The target is a BrnT family toxin from Bradymonadales, or possibly one domain of it.

Target sequence: MDTGYIWDERKYLMVQEKHGVTFAEVVDVMESEVSMYFEDPQGNPGRDMCVGPTKEGRMLQVIISDEDLPLYRIVTAFPASKEWQDEFKH

Starting nanobody, numbered sequentially along the chain: QVQLQESGGGLVQAGGSLRLSCAASGTISSIYRMGWYRQAPGKEREFVATITSSGRPSYADSVKGRFTISRDNAKNTVYLQMNSLKPEDTAVYYCAVRLSRGPLKLYWGQGTQVTVSS

Predicted structure:
């Protein structure tokens, strides 16, 4: 099964405007060998938080869902907080 | 690298119950999310239920109240208790897991047939 991503266009543009996070950076994180998965901090049971680096080393938090397969849904993304960067290093 | 073995499928009359199991092996990484997806003939594979390593379940609306997902972390095994089965539940059921580290990827089992007769 080929991996594909979907991201609501309006949400993507808002994330890009607010945080400067691009779709390519999110894909970097999703495809990184070192990314880690945690429970969604907002408590949504069908979503996970992925923490990981872009190819340039920028650390992101990316919220995803497996409930729209064959496409992985990207819900939102933003630069990783200091606390989550520290948790990632563990 | 991950091997998944489903079991528990079969033929059952409407209103009946089945319990699916899926054991995972072949990885040293922790398994974060385990779940079940299904595919009926002529349809795309669809989400049924998933459960995190801490035991938080999520269900498709079509199965809420009838299906219960659970897991045994020590055995790396996920279960799907399917009650009040309907002919619409007829499908191949696939186990899937996501590891806690690495690229976004689901590892899939071979599937087990569930057939619900009216």
């Amino acid at each position: 099964m080929d991996t594909g991503y979907i991201w609501d266009e309006r949400k993507y543009l808002m994330v890009q405007e607010k945080h400067g996070v691009t779709f390519a950076e999110v894909v970097d994180v999703m495809e990184s060998e070192v990314s880690m998965y945690f429970e969604d901090p907002q408590g949504n049971p069908g979503r996970d938080m992925c923490v990981g680096p872009t190819k340039e080393g920028r650390m992101l938090q990316v919220i995803i869902s497996d409930e729209d397969l064959p496409l992985y849904r990207i819900v939102t993304a933003f630069p990783a907080s200091k606390e989550w960067q520290d948790e990632f290093k563990h | 690298q991950v091997q998944l073995q489903e079991s528990g499928g079969g033929l059952v009359q409407a209103g009946g119950s089945l319990r699916l199991s899926c054991a995972a092996s072949g990885t040293i990484s922790s398994i974060y999310r385990m779940g079940w997806y299904r595919q009926a003939p002529g349809k795309e594979r669809e989400f049924v239920a998933t459960i995190t390593s801490s035991g938080r379940p999520s269900y498709a609306d079509s199965v809420k109240g009838r299906f219960t997902i659970s897991r045994d972390n020590a055995k790396n095994t996920v279960y799907l208790q399917m009650n009040s089965l309907k002919p619409e539940d007829t499908a191949v059921y696939y186990c899937a897991v996501r590891l806690s580290r690495g690229p976004l990827k689901l590892y899939w089992g071979q599937g087990t047939q569930v057939t619900v007769s009216s």

All structures here are computed, and so is every verdict on whether a mutation strengthens, weakens or maintains binding; none is measured.

## Step 1: Lysine at 102

What does G102->K do in the binder's CDR3, where the glycine backbone hydrogen-bonds to target S35 and Y37?

Predicted affinity is far lower, and no reliable binding pose emerges. Glycine may allow a backbone shape that is harder to adopt with a side chain. The starting design stays.

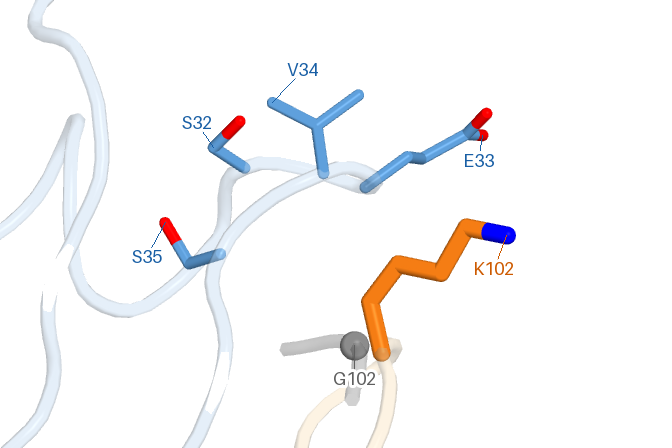
G102->K beside target S32, E33, V34 and S35, with the old side chain gray, the new one orange and the target blue. Here and below, any dashes link polar atoms that lie close in one sampled model; the discussion ignores those that don't recur across predictions.

## Step 2: Two CDR3 positions

What about S100->I with P103->N? Binder S100 pairs backbones with target Y37, and P103 rests on target E31, S32 and E33.

The pair is inferior by the score and is dropped. I100 keeps the pairing and reaches target M36, while N103 hydrogen-bonds to the E31 and S32 backbones. However, the pose shifts and contacts elsewhere are lost, perhaps outweighing these gains.

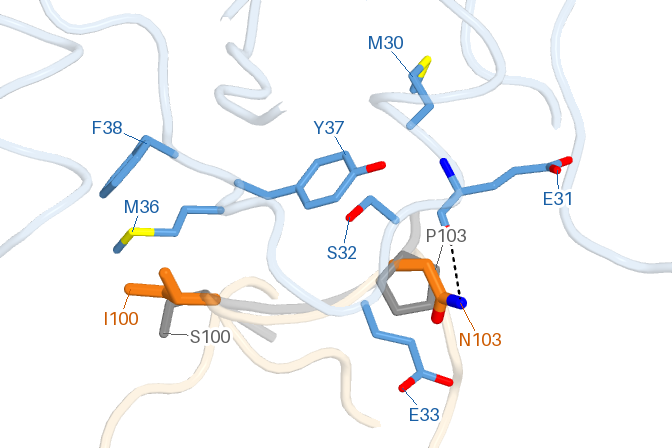
P103->N and S100->I with target E31, S32, E33, M36 and Y37.

## Step 3: Alanine at 102

How does G102->A fare at the glycine that bonds to target S35 and Y37?

It is far inferior by the score, with no dependable pose, and is discarded. Even a methyl group is costly, suggesting that lysine's charge and length were not the whole problem.

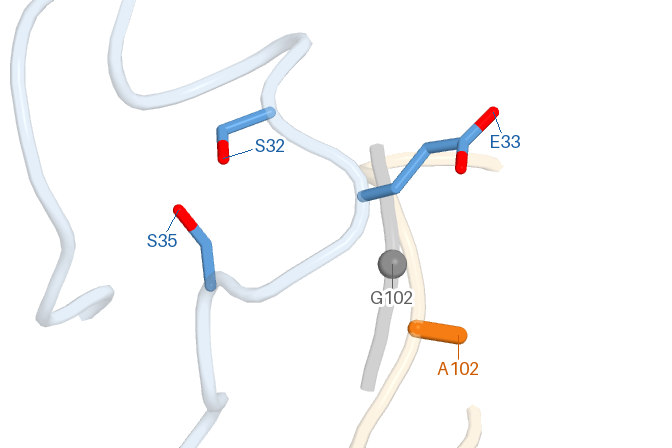
G102->A near target S32, E33 and S35.

## Step 4: CDR1 and CDR2

What follows from Y32->I and P57->A? Binder Y32 lies against target Y37, F38, E39 and D48, hydrogen-bonding to the last three; P57 grazes target P45.

Predicted affinity is higher, making this the best design so far. I32 keeps only the packing on target Y37 and F38, and A57 still grazes P45. Although some bonds disappear, binder T52, S53 and S54 gain contacts with target E39. CDR2 may settle better around that carboxylate, but neither mutation can be credited alone.

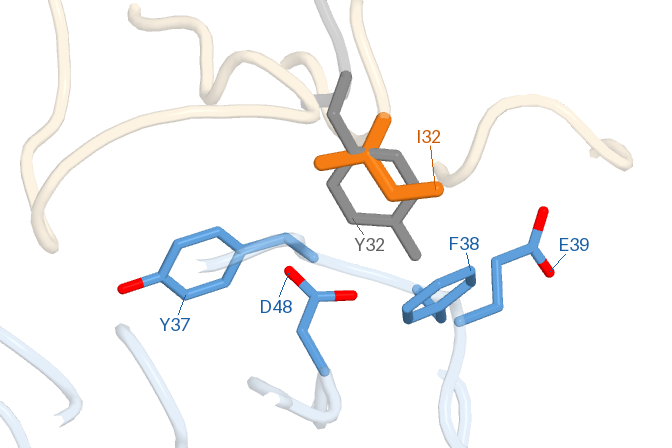
Y32->I with target Y37, F38, E39 and D48.

## Step 5: Across three loops

How do I32->P, R56->M, R98->K and L106->N work together? Binder I32 touches target Y37 and F38, and R56 touches G43. R98 lies on target Y37 and forms salt bridges with D48 and D66, while L106 meets D66, L69 and Y72.

Predicted affinity falls sharply, no credible pose is found, and the set is rejected. Lysine may not span two aspartates as arginine does, though any of the mutations could be responsible.

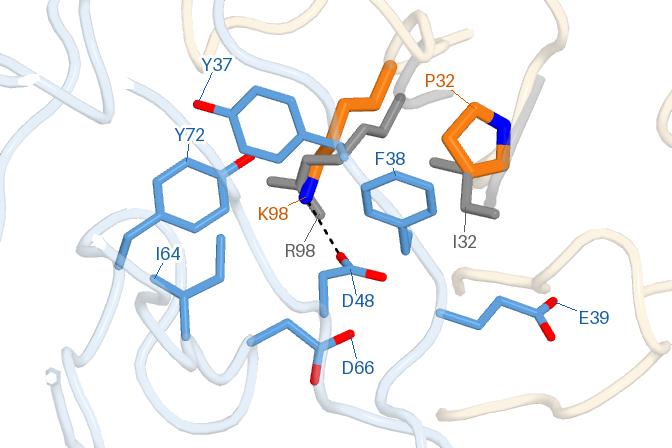
R98->K and I32->P with target Y37, F38, D48 and D66.

## Step 6: Positions 33 and 54

What happens with R33->Y and S54->D? Binder R33 forms a salt bridge with target D48, and S54 hydrogen-bonds to target E39.

The variant is far inferior to the best design so far by the score, and cannot be placed reliably. Removing a positive charge and adding a negative one probably suits this acidic surface poorly. Neither is kept.

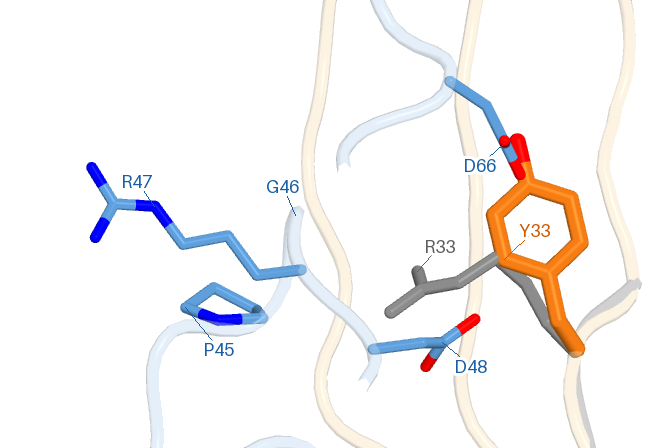
R33->Y near target P45, R47, D48 and D66, with the variant laid onto the earlier design's pose.

## Step 7: Glutamine, phenylalanines and methionine

What comes of R33->Q, S53->F, G102->F and L106->M? These binder positions supply, in order, the salt bridge to target D48, a hydrogen bond to E39, backbone pairing with S35, and contacts with D66, L69 and Y72.

Predicted affinity is much lower, without a trustworthy pose, so all are dropped. Losing G102 could suffice, judging by the single mutations there, which leaves the others' effects unknown.

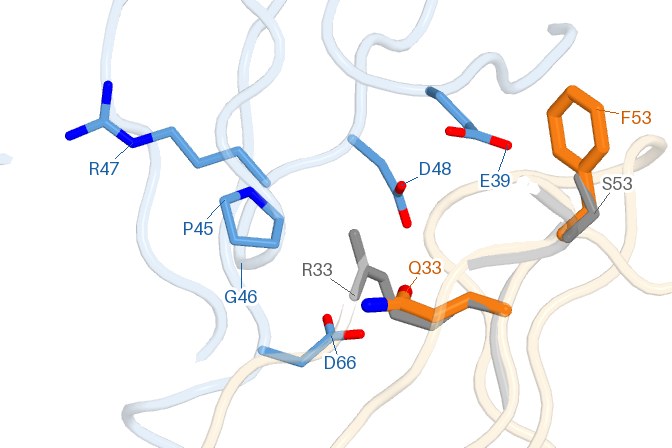
R33->Q and S53->F near target E39, D48 and D66, with the variant laid onto the earlier design's pose.

## Step 8: Rearranging charges

What do I32->Y, R101->E, L104->R and K105->G do? Binder I32 contacts target Y37 and F38, R101 lies on M36, and K105 brushes Y72. L104 nestles among target Y5, M30, Y37, I64 and Y72.

By the score, this set is far inferior and goes no further. Y32 regains most of its original contacts, but E101 and G105 hardly reach the target. R104 keeps its backbone bond to M30 yet packs only against E31 and Y72. Vacating the hydrophobic pocket is a plausible cost.

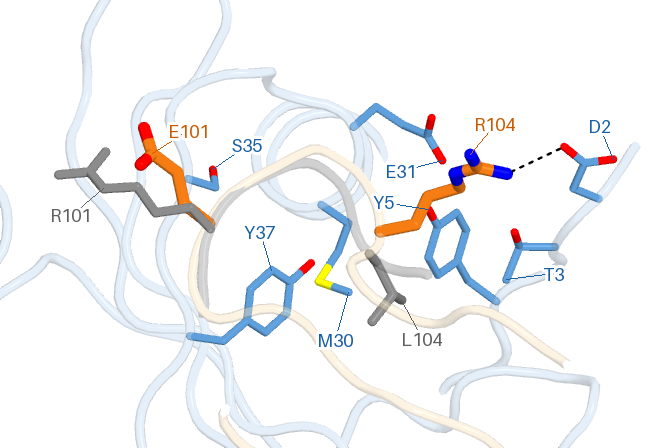
L104->R and R101->E with target Y5, M30, E31, S35 and Y37.

## Step 9: Phenylalanine at 104

What is the effect of L104->F in the pocket formed by target Y5, M30, Y37, I64 and Y72?

Predicted affinity is lower, so leucine stays. F104 keeps the same partners, but binder L106 loses its packing on target L69 and its bond to Y72. The larger ring may push the neighboring backbone out of place.

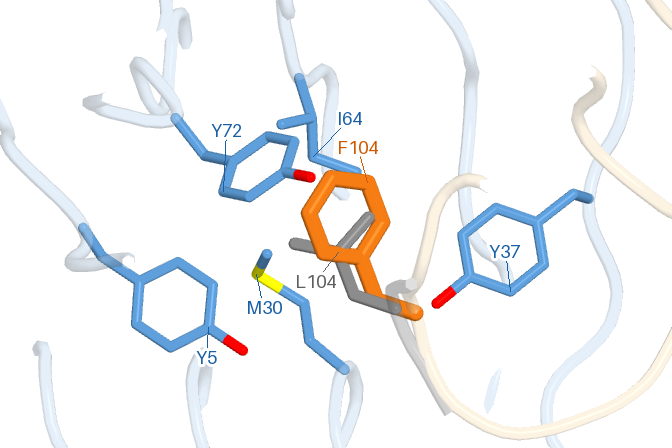
L104->F among target Y5, M30, Y37, I64 and Y72.

## Step 10: Around target E39

How do I32->V, T52->D, S53->N and R56->N compare? Binder I32 touches target Y37 and F38, T52 and S53 hydrogen-bond to E39, and R56 rests on G43.

They are inferior to the best design so far by the score and are set aside. V32 loses target F38, N53 bonds to E39 through backbone, and N56 moves to P45. D52 puts a negative charge beside E39, so repulsion probably contributes.

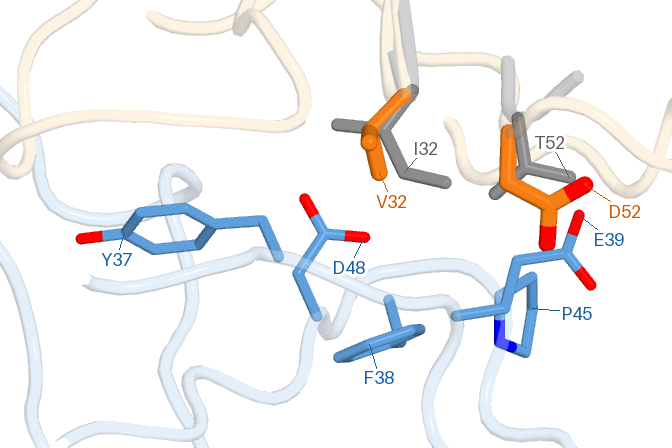
I32->V and T52->D with target Y37, F38, E39 and P45.

## Step 11: Glutamate and bulkier residues

What results from R33->E, T50->M, R101->Y and L106->W? Binder R33 pairs with target D48, T50 grazes P45, R101 touches M36, and L106 meets D66, L69 and Y72.

Predicted affinity is lower, and none is retained. The pose shifts, with M50 on target L69, Y101 on V34 and M36, and both W106 and E33 on Y72. Binder E33 also sits near target D48, likely turning attraction into repulsion.

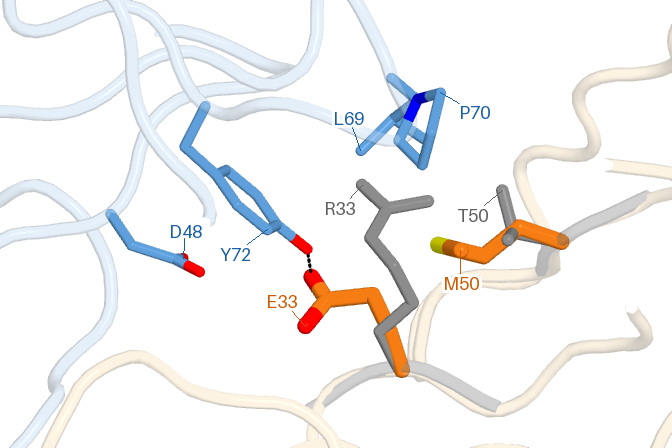
R33->E and T50->M near target D48, L69, P70 and Y72, with the old binder laid onto the new pose.

## Step 12: Valine at 104

And L104->V, where the leucine contacts target Y5, M30, Y37, I64 and Y72?

Valine is superior by the score and joins the best design so far. It gives up I64 but keeps the other partners and the backbone bonds to target M30 and Y37. The contacts alone do not explain the gain; given the phenylalanine result, a compact side chain may fit with less strain.

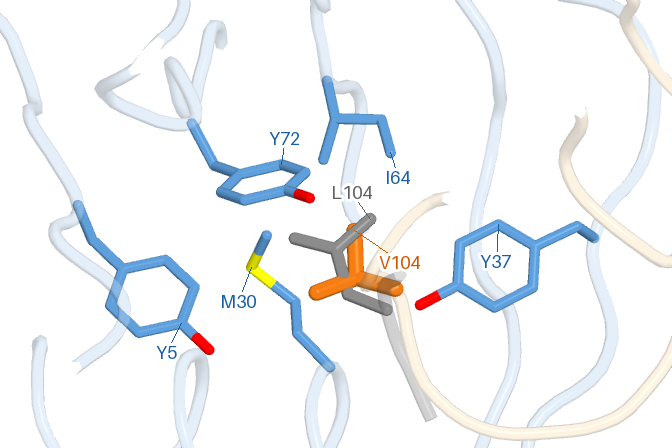
L104->V among target Y5, M30, Y37, I64 and Y72.

## Step 13: Positions 54 and 102

What do S54->G and G102->L change? Binder S54 hydrogen-bonds to target E39, and G102 pairs backbones with target S35.

Predicted affinity drops steeply, and both are discarded. G54 scarcely reaches E39, while L102 leans on target E33 and loses the S35 pairing. Removing bonds at two separate sites probably explains the drop.

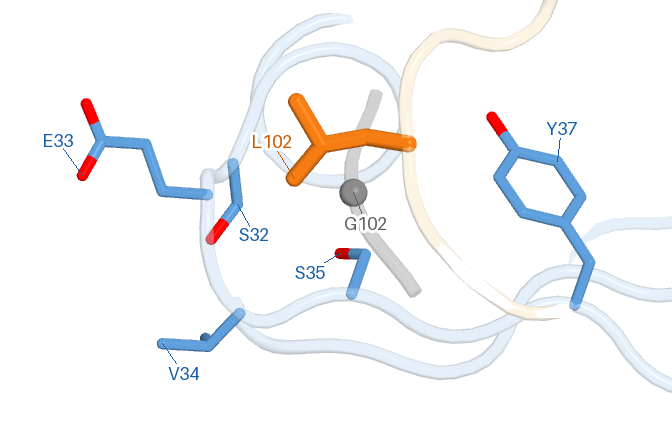
G102->L with target S32, E33, V34, S35 and Y37.

## Step 14: Mostly CDR3

How does the design respond to T52->D, R101->H, G102->E and V104->P? Binder T52 bonds to target E39, R101 touches M36, G102 pairs with S35, and V104 occupies the pocket, bonding to M30 and Y37.

The result is far inferior by the score, has no convincing pose and is abandoned. Possible causes include the lost glycine, new acids facing an acidic surface, and proline's inability to donate a backbone hydrogen bond.

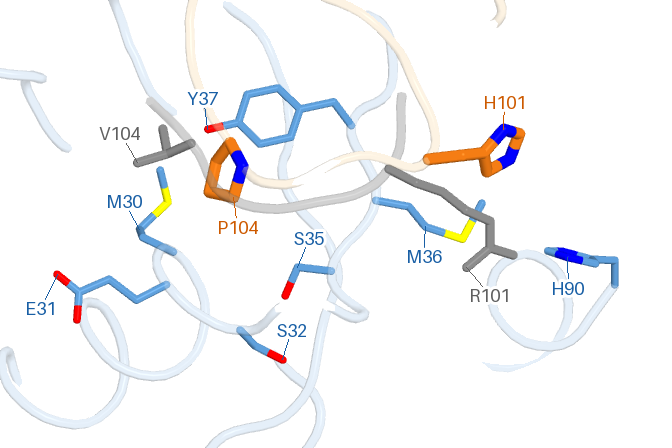
V104->P and R101->H near target M30, S35, M36 and Y37.

## Step 15: Two aromatic rings

What about T52->Y and G102->W, replacing the binder residues that bond to target E39 and S35, respectively?

Predicted affinity is lower, so neither is kept. Y52 trades its E39 hydrogen bond for bonds to target R47 and D48. W102 retains the S35 pairing and contacts target M30 through E33, so a large residue can fit here in this variant. Binder R33 loses its bonds to the target P45 and R47 backbones, which may offset the additions.

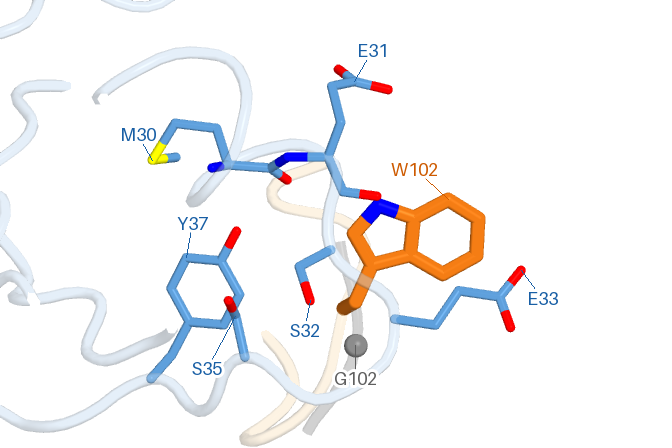
G102->W with target M30, E31, S32, E33 and S35.

## Step 16: Serines and aromatics

What do I32->S, T52->S, K105->Y and L106->F bring? Binder I32 now touches target Y37, F38 and E39, T52 bonds to E39, K105 rests on T3, and L106 has a backbone bond to Y72.

Predicted affinity is higher, and all four enter the best design so far. Binder S32 makes little contact, S52 preserves the E39 bond, and R33 gains a salt bridge to target D66. Y105 covers target T3, E31 and Y72 and hydrogen-bonds to E31, while F106 adds packing on D66, L69 and Y72. The broader aromatic contact probably helps, although no mutation is tested alone.

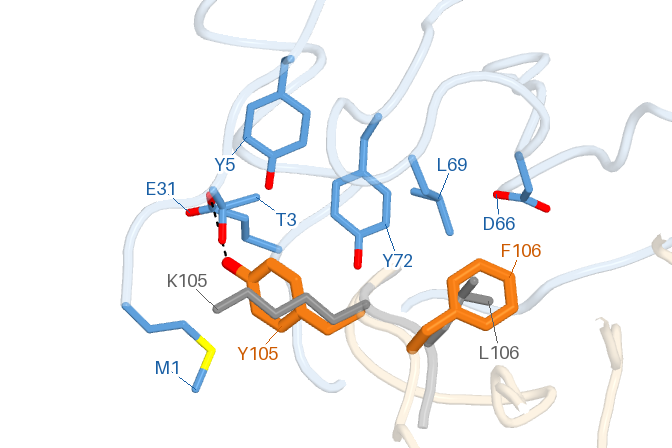
L106->F and K105->Y with target T3, E31, D66, L69 and Y72.

## Step 17: Leucine at 103

What does P103->L do, where the binder's proline lies against target E31 and E33?

Predicted affinity is essentially unchanged, and proline stays. L103 adds target S32, and its neighbors gain contacts with Y5 while losing T3. These small exchanges seem to balance.

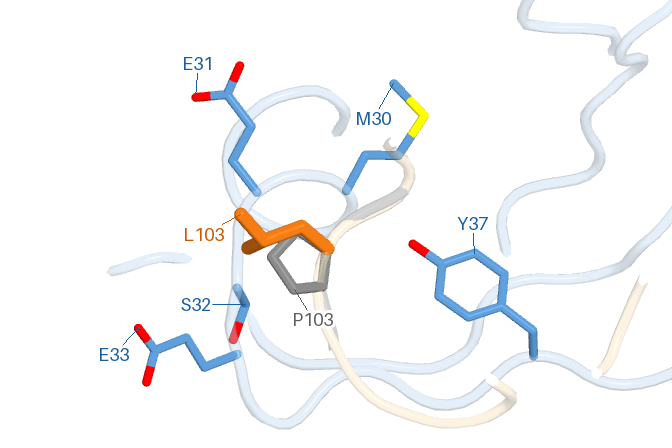
P103->L with target E31, S32 and E33.

## What does this target want from a binder?

The best design overall comes from step 16, and its predicted affinity is far higher than at the start. It carries Y32->S, T52->S, P57->A, L104->V, K105->Y and L106->F.

Final sequence: QVQLQESGGGLVQAGGSLRLSCAASGTISSISRMGWYRQAPGKEREFVATISSSGRASYADSVKGRFTISRDNAKNTVYLQMNSLKPEDTAVYYCAVRLSRGPVYFYWGQGTQVTVSS

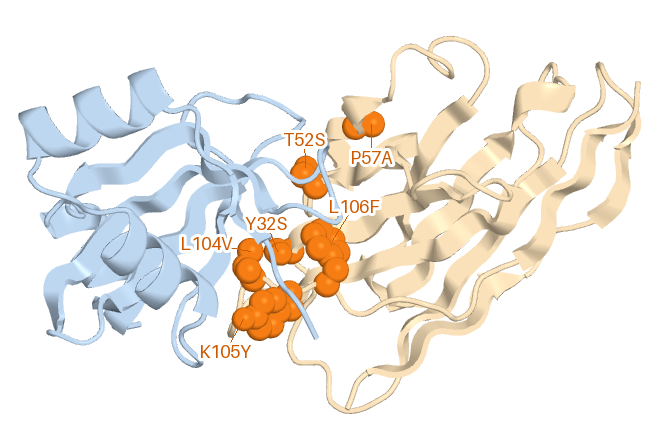
The final complex, with the target pale blue, the binder pale orange and side chains that differ from the start as orange spheres.

The predictions favor a CDR3 whose backbone pairs with target Y37, S35 and M30 through binder positions 100, 102 and 104. They prefer glycine at 102 and a compact hydrophobic residue at 104, where valine beats leucine and phenylalanine trails both. Position 103 accepts proline or leucine.

With less certainty, since the evidence comes from combined mutations, they favor binder arginines at 33 and 98 facing target D48 and D66, and small hydroxyl side chains at 52 to 54 around target E39. They also favor tyrosine at 105 and phenylalanine at 106 over the patch including target T3, E31, L69 and Y72. Binder position 32 need not be large.

The predictions argue against replacing G102, putting bulk or charge at 104, and placing acidic side chains near target E39 or D48.